Biochemist: The target is the PDZ domain of Drosophila Inactivation-no-after-potential D protein: ARTVQVRKEGFLGIMVIYGKHAEVGSGIFISDLREGSNAELAGVKVGDMLLAVNQDVTLESNYDDATGLLKRAEGVVTMILLTLK

The starting antibody Fv, with heavy (HC) and light (LC) chains each numbered sequentially, is: VH: QVQLVQSGAEVKKPGASVKVSCKASGYTSTLYGVNWMRQAPGQGLEWMGWINALLSATTYADKFQGRVTFTLDTSISTAYMELSRLRSDDTAVYYCARIIGYVPNDSAFDIWGQGTLVTVSS VL: DVVMTQSPLSLPVTLGQPASISCRSSQSLVPPYGPPALHWYLQKPGQSPQLLIYEVSNRFSGVPDRFSGSGSGTDFTLKISRVEAEDVGVYYCMQATHFPPTFGQGTKLEIK

Structure prediction before any mutation:
Amino acid sequence: ARTVQVRKEGFLGIMVIYGKHAEVGSGIFISDLREGSNAELAGVKVGDMLLAVNQDVTLESNYDDATGLLKRAEGVVTMILLTLK
Amino acid sequence: QVQLVQSGAEVKKPGASVKVSCKASGYTSTLYGVNWMRQAPGQGLEWMGWINALLSATTYADKFQGRVTFTLDTSISTAYMELSRLRSDDTAVYYCARIIGYVPNDSAFDIWGQGTLVTVSS
Amino acid sequence: DVVMTQSPLSLPVTLGQPASISCRSSQSLVPPYGPPALHWYLQKPGQSPQLLIYEVSNRFSGVPDRFSGSGSGTDFTLKISRVEAEDVGVYYCMQATHFPPTFGQGTKLEIK
């Protein structure tokens, strides 16, 4: 797992989905990444599992809670990510 | 500069199928997802559905379920929409688009393809 | 599906004058979190749609500040403070709060 910090300028430049992965089970995954975004420059990768947003753990979050955390976050957003395979 | 470039106009007879391509062009690295819309002549926009390559996720609007298939080849950053059993009321400009939000349902479409006119006539 | 109803459907405007477009939804667009997913697009003649306003009131990058959006619940408005010739086209609202995303019928803005 790793921590990234992304300055939010309008949108973060990521898209997420809720899904099931064979090795880690259900969770929130980065499903798309805007080219040139601050998220891309900070090393966010499509397929990463989102484990936390700022102070909030997302390991057991449903989709609405996780997207809510991302939408409400302002300024520099801290995310904990796990890259799979 | 990032663009979505679609295949050219098509003329089809009723009962046929059409396959429209949508390729990310410019400095886009990998295309992971697109939405599809259409617009009949002189009319408004209609969402057809969405595909994302991660977890092989697809969602089709109910109206098109069973007639439309989305595919996406990440190796060439190209999405495809195939619509079968064409009828005259399928005549429309078809658009692919990307979102920049957190989900397709919540997100705006900020990059659109140039559109592909599909004409269905006997 | 959520029905989005725009008015007027045709909007002739004198250059330099304000314009206002209404968009109403058949259901509340208030989501569990954040602002309504209510967006505005402009489709200029012969072009694909372009994003103007996202999430009710936020101007997309490069959109002039003469465009503004407002509203809540089921009732939303796009305003242009001073119409310019480049503003000609069809304006669409779209909701994405509820599945599936749905568009209004469009408002054709013309210079008279």

Structural biologist: All structures and binding outcomes here are computed predictions, not measurements.

Biochemist: HC I99 rests against target M15. If I introduce I to G at position 99, does binding go down?

Structural biologist: No, predicted binding rises sharply, making this the best design so far. The glycine backbone hydrogen-bonds to target R34, while HC Y102 and P104 gain contacts with target F11 and I17, respectively. Removing bulk probably lets the CDR-H3 loop settle closer.

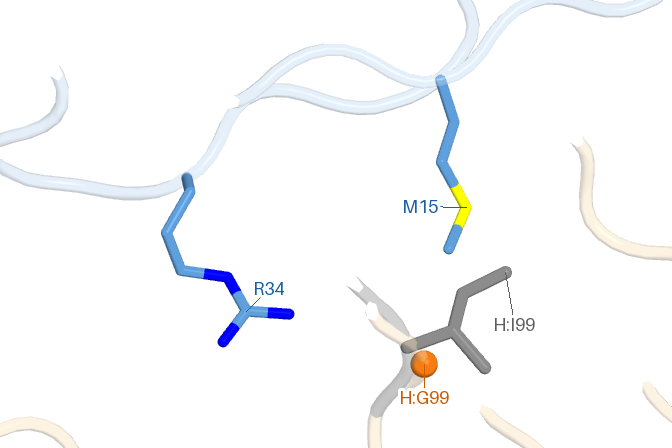
HC I to G at position 99 beside target M15 and R34, with the old residue gray, the new orange and the target blue. The close-ups each come from a single predicted structure, whose polar contacts are dashed; the discussion ignores those that don't recur across predictions.

Biochemist: HC G99 now bonds to target R34. Is my colleague right that G to A at position 99 weakens binding?

Structural biologist: No, predicted binding is comparable. Alanine keeps that backbone bond, so a methyl group apparently fits. Glycine stays.

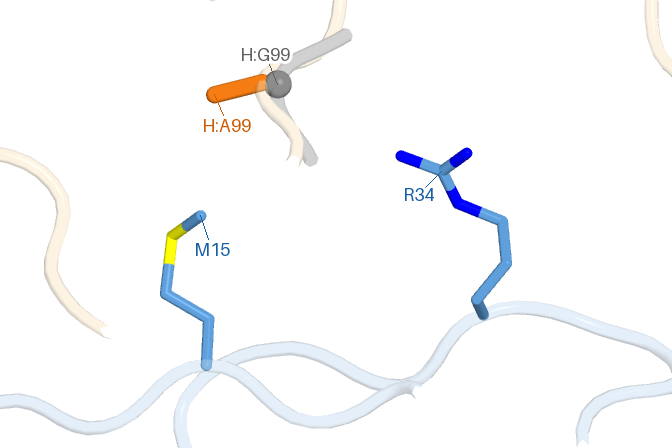
HC G to A at position 99, near target M15 and R34.

Biochemist: HC G101 grazes target F11, I14 and M15. HC Y102 hydrogen-bonds to target K8 and V16, nestling among F11, L12, L70 and K71. Briefly, what do G to F at position 101 and Y to W at position 102 do together?

Structural biologist: They severely erode predicted binding and are dropped. No reliable pose emerges. Crowding is plausible, but I cannot separate the edits.

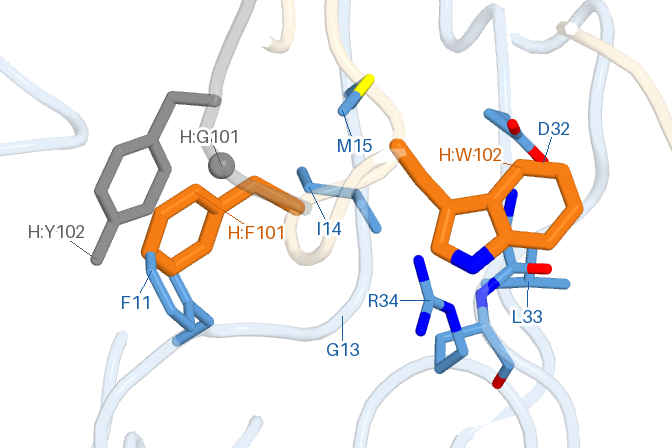
HC G to F at position 101 and Y to W at position 102, overlaid on the earlier pose near target F11 and M15.

Biochemist: Weaker or stronger with only G to Y at position 101, replacing that lightly touching HC glycine?

Structural biologist: Weaker, as modelled, so glycine stays. Tyrosine contacts target G13, I14, M15 and R34 and hydrogen-bonds to D32, but HC G99 and I100 lose their hold on R34. The ring seems to displace useful interactions.

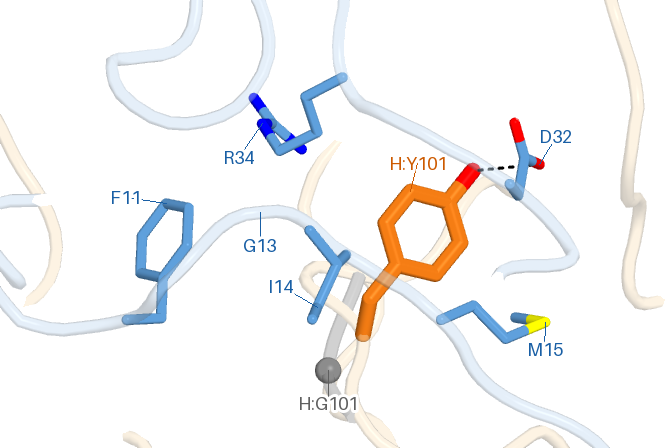
HC G to Y at position 101, near target M15, D32 and R34.

Biochemist: HC I100 lies against target F11 and R34. Does I to A at position 100 lower binding?

Structural biologist: Yes, predicted binding drops steeply, so isoleucine remains. Alanine retains target F11 but loses R34, suggesting that spanning both takes a larger side chain.

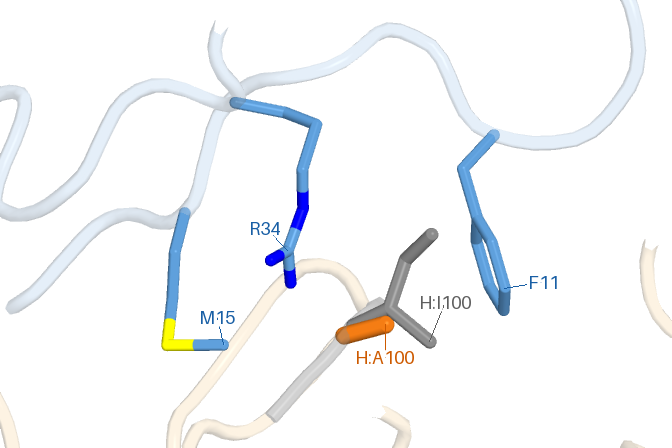
HC I to A at position 100, near target F11 and R34.

Biochemist: HC Y102 occupies the pocket around target L12 and L70, and HC D110 forms a salt bridge with target R34. My colleague expects poorer binding from Y to D at position 102 plus D to N at position 110. Do you agree?

Structural biologist: Yes, predicted binding is far poorer, and neither is kept. There is no dependable pose. Burying a charge, losing the bridge, or both could be responsible.

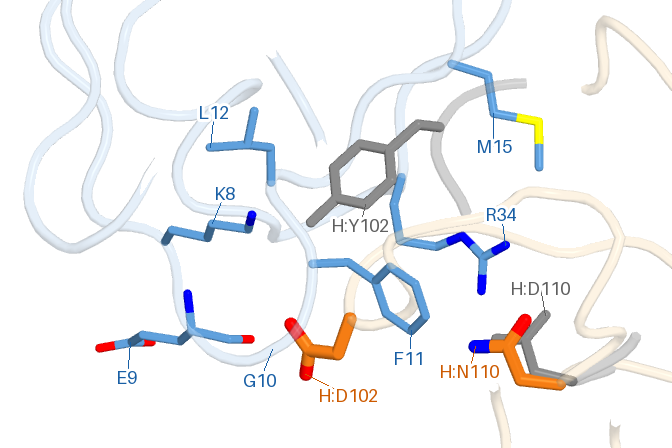
HC Y to D at position 102 and D to N at position 110, overlaid on the earlier pose near target K8, L12 and R34.

Biochemist: HC V103 touches target Y63 and T67, while LC P31 has no consistent contact. Explain how V to S at position 103 with P to N at position 31 changes binding.

Structural biologist: The pair boosts predicted binding, and both carry forward. Serine hydrogen-bonds to target Y63, the asparagine brushes target K71, and HC Y102 gains target I14. The new hydrogen bond may help, though neither edit is isolated.

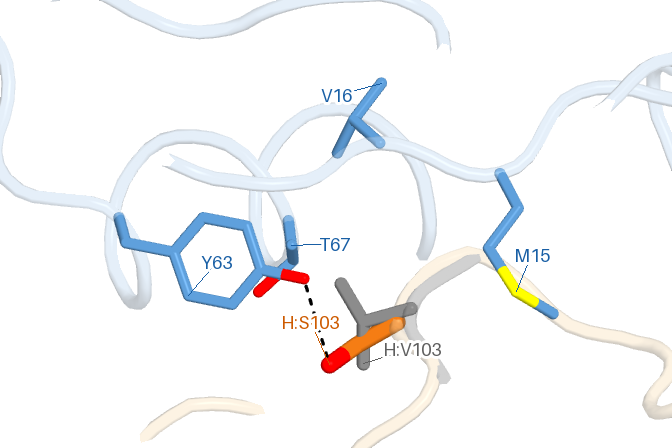
HC V to S at position 103, near target Y63 and T67.

Biochemist: HC Y32 contacts target D32 and V46, and LC Y33 contacts target D64 and D65. Weaker or stronger with Y to R at position 32 and Y to K at position 33?

Structural biologist: Weaker in the prediction, so both tyrosines stay. Arginine keeps the same partners, while lysine forms a salt bridge with target D65 and a backbone hydrogen bond with R72. Perhaps charge cannot replace aromatic packing, but either edit could be responsible.

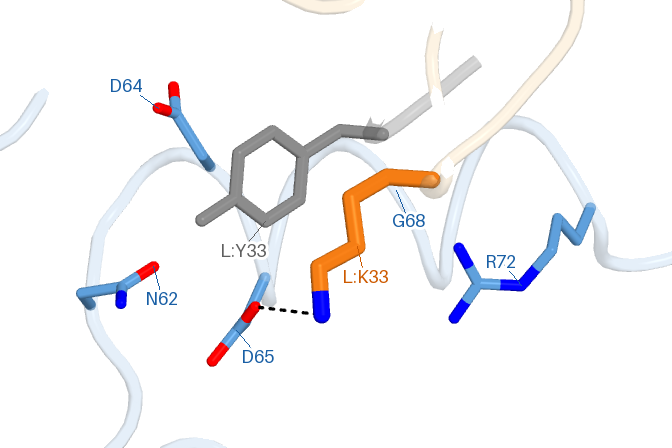
LC Y to K at position 33, near target D64, D65 and R72.

Biochemist: HC D106 forms a salt bridge with target K71. If I introduce D to N at position 106, does binding fall?

Structural biologist: Yes, computed binding plunges, leaving no trustworthy pose. Asparagine is similar in size but neutral, which suggests the charge matters. Aspartate stays.

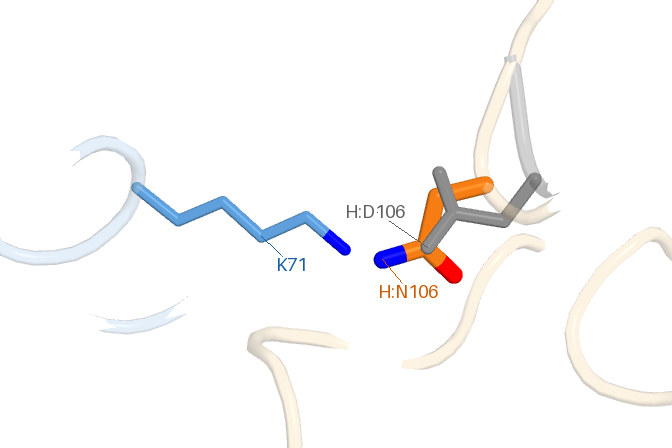
HC D to N at position 106, overlaid on the earlier pose beside target K71.

Biochemist: HC Y102 now sits among target K8, F11, L12, I14, L70 and K71. Does Y to W at position 102 alone weaken binding, as my colleague thinks?

Structural biologist: Yes, predicted binding is much weaker, so tyrosine remains. The variant cannot be placed reliably. Tryptophan's double ring may not match the pocket's shape or hydrogen bonding.

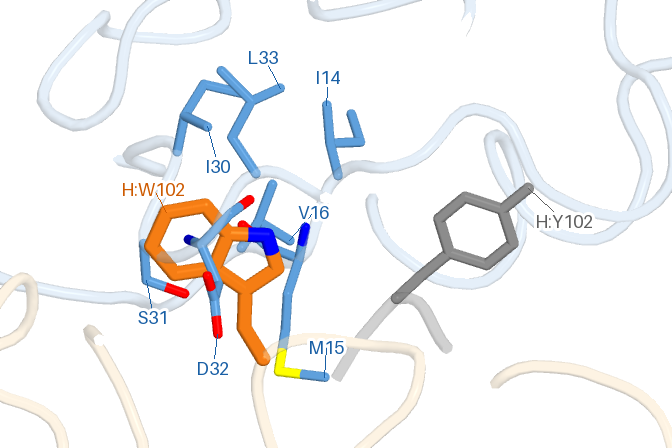
HC Y to W at position 102, overlaid on the earlier pose near target I14, M15 and V16.

Biochemist: HC S103 hydrogen-bonds to target Y63, and HC S107 skims target M15. What is the effect of S to D at position 103 with S to G at position 107?

Structural biologist: Predicted binding erodes badly, and both serines stay. Without a credible pose, I can only suggest an unwelcome charge or a floppier loop.

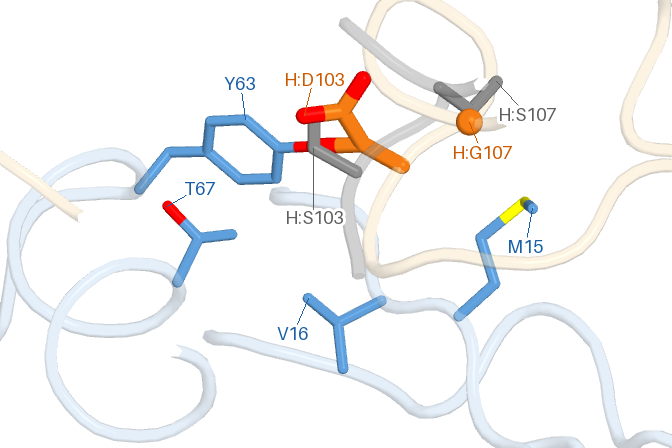
HC S to D at position 103 and S to G at position 107, with target M15 and Y63.

Biochemist: HC N52 hydrogen-bonds to the backbone of target S31. Weaker or stronger with N to Y at position 52?

Structural biologist: Stronger, by prediction, and this becomes the best design so far. Tyrosine lies across target M15, S31 and D32. Covering these strand residues probably outweighs the lost hydrogen bond.

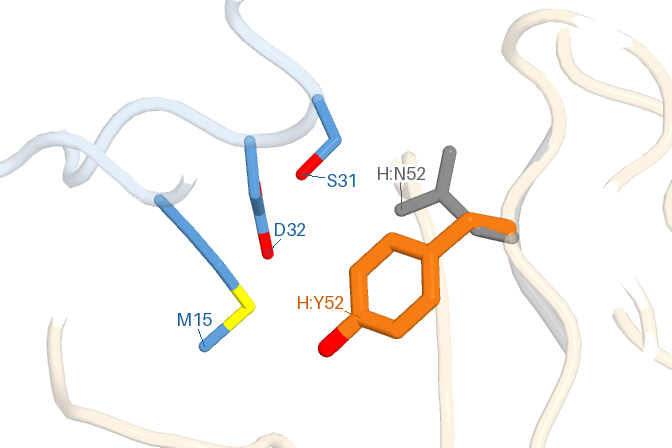
HC N to Y at position 52, near target M15, S31 and D32.

Biochemist: HC L54, in CDR-H2, meets target I17, F29, S31 and G47. Does L to F at position 54 reduce binding?

Structural biologist: No, modelled binding holds steady, and leucine stays. Phenylalanine swaps target S31 for H21, while HC L55 loses target I17, apparently an even trade.

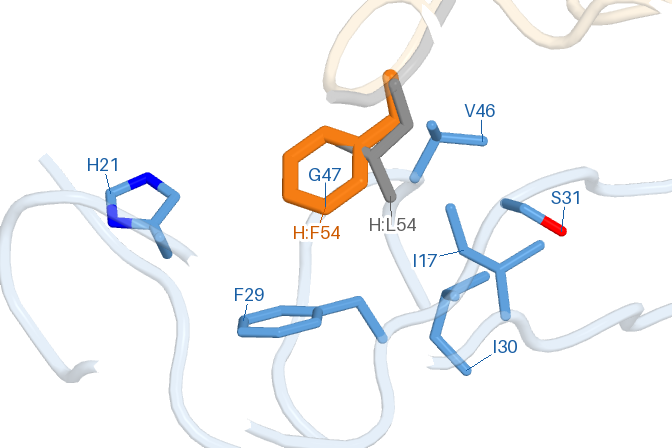
HC L to F at position 54, near target I17, H21 and F29.

Biochemist: Returning to HC D106 and its bridge to target K71, my colleague thinks D to Q at position 106 weakens binding. Your opinion?

Structural biologist: The prediction agrees, by a wide margin, so aspartate remains. No convincing pose appears. A second neutral amide faring poorly strengthens the case for negative charge.

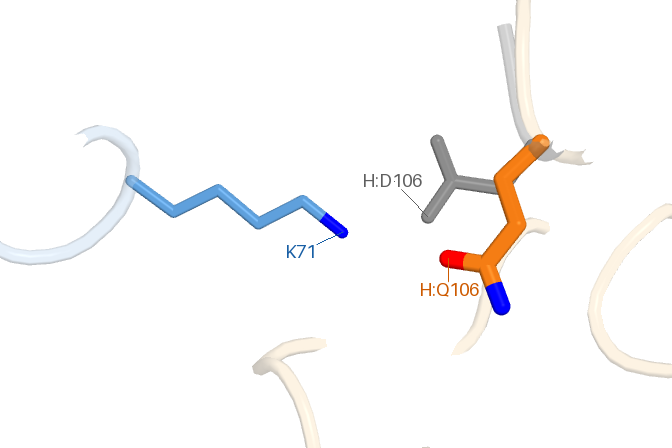
HC D to Q at position 106, overlaid on the earlier pose beside target K71.

Biochemist: Besides filling its pocket, HC Y102 hydrogen-bonds to the target backbone at L12 and V16. In brief, what does Y to F at position 102 do?

Structural biologist: It greatly reduces expected binding and is discarded. The pose becomes uncertain. Phenylalanine lacks only the hydroxyl, so that group's bond to target L12 probably helps anchor the ring.

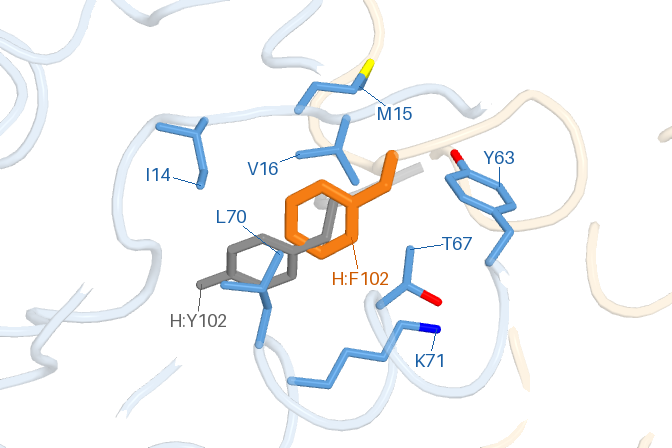
HC Y to F at position 102, overlaid on the earlier pose near target I14, L70 and K71.

Biochemist: HC L55 touches target I17, G19 and F29. Weaker or stronger with L to Y at position 55?

Structural biologist: Neither, as computed, so leucine stays. Tyrosine exchanges target I17 for K20, seemingly with equivalent packing.

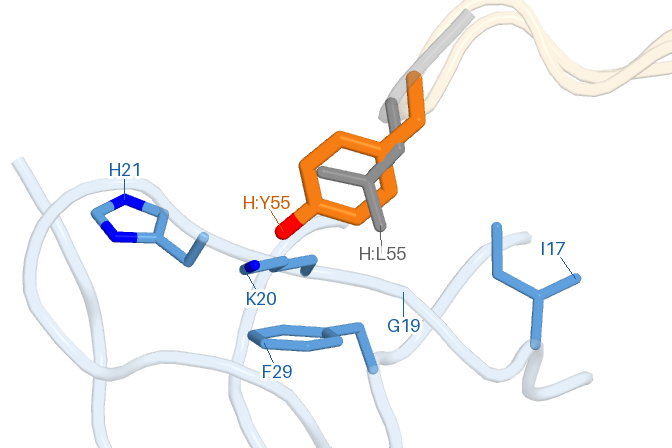
HC L to Y at position 55, near target I17, K20 and F29.

Biochemist: HC L54 still meets target I17, F29, S31 and G47. With L to Y at position 54, does binding go down?

Structural biologist: No, predicted binding is about level, and leucine remains. Tyrosine loses target I17 and S31 but gains V46 and a hydrogen bond to the G47 backbone, which may compensate.

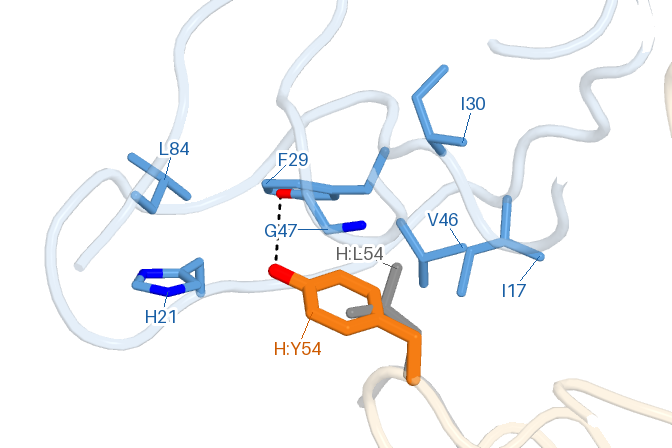
HC L to Y at position 54, near target F29, V46 and G47.

Biochemist: HC Y27 just reaches target E35, and HC I111 grazes target R34. Is my colleague right that Y to F at position 27 with I to V at position 111 weakens binding?

Structural biologist: No, predicted binding is comparable, and neither is adopted. Phenylalanine still brushes target E35, while valine makes no lasting contact. Both positions look peripheral.

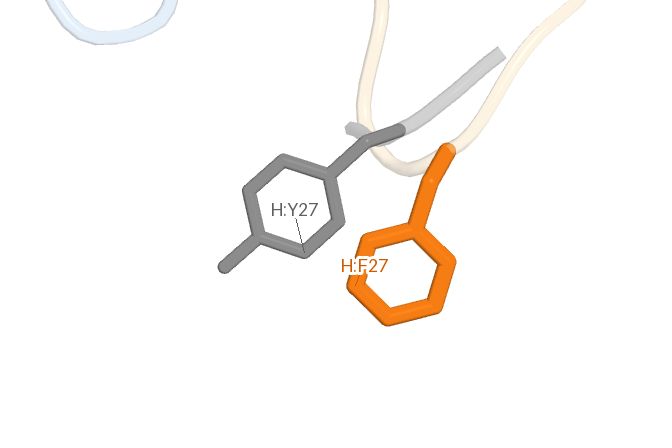
HC Y to F at position 27, with no target residue close enough to draw.

Biochemist: Which design is best overall?

Structural biologist: It combines HC N to Y at position 52, I to G at position 99 and V to S at position 103 with LC P to N at position 31. It has a confidently modelled interface and is predicted to bind far better than the start: VH: QVQLVQSGAEVKKPGASVKVSCKASGYTSTLYGVNWMRQAPGQGLEWMGWIYALLSATTYADKFQGRVTFTLDTSISTAYMELSRLRSDDTAVYYCARGIGYSPNDSAFDIWGQGTLVTVSS VL: DVVMTQSPLSLPVTLGQPASISCRSSQSLVNPYGPPALHWYLQKPGQSPQLLIYEVSNRFSGVPDRFSGSGSGTDFTLKISRVEAEDVGVYYCMQATHFPPTFGQGTKLEIK

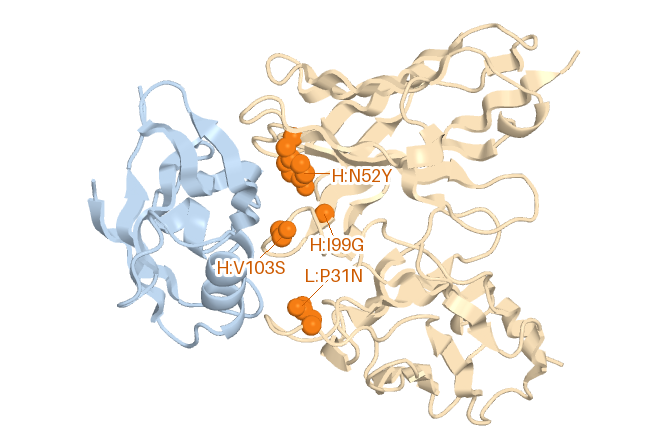
The final complex, with the target pale blue, the binder pale orange and side chains differing from the start as orange spheres.

Biochemist: What does this target want from a binder?

Structural biologist: The predictions favor a closely fitted CDR-H3: HC Y102, hydroxyl included, in the pocket around target L12 and L70; negatively charged HC D106 opposite target K71; and hydrophobic HC I100 across target F11 and R34. They prefer glycine or alanine at HC 99 and glycine at HC 101. HC S103 and LC N31 are supported only as a pair.

In CDR-H2, they favor tyrosine at HC 52 over the target's strands, while HC 54 and 55 accept leucine or the aromatics tried. They argue against bulk at HC 99 or 101, shortening HC I100, replacing HC Y102, neutralizing HC D106, or making HC 32 and LC 33 both basic.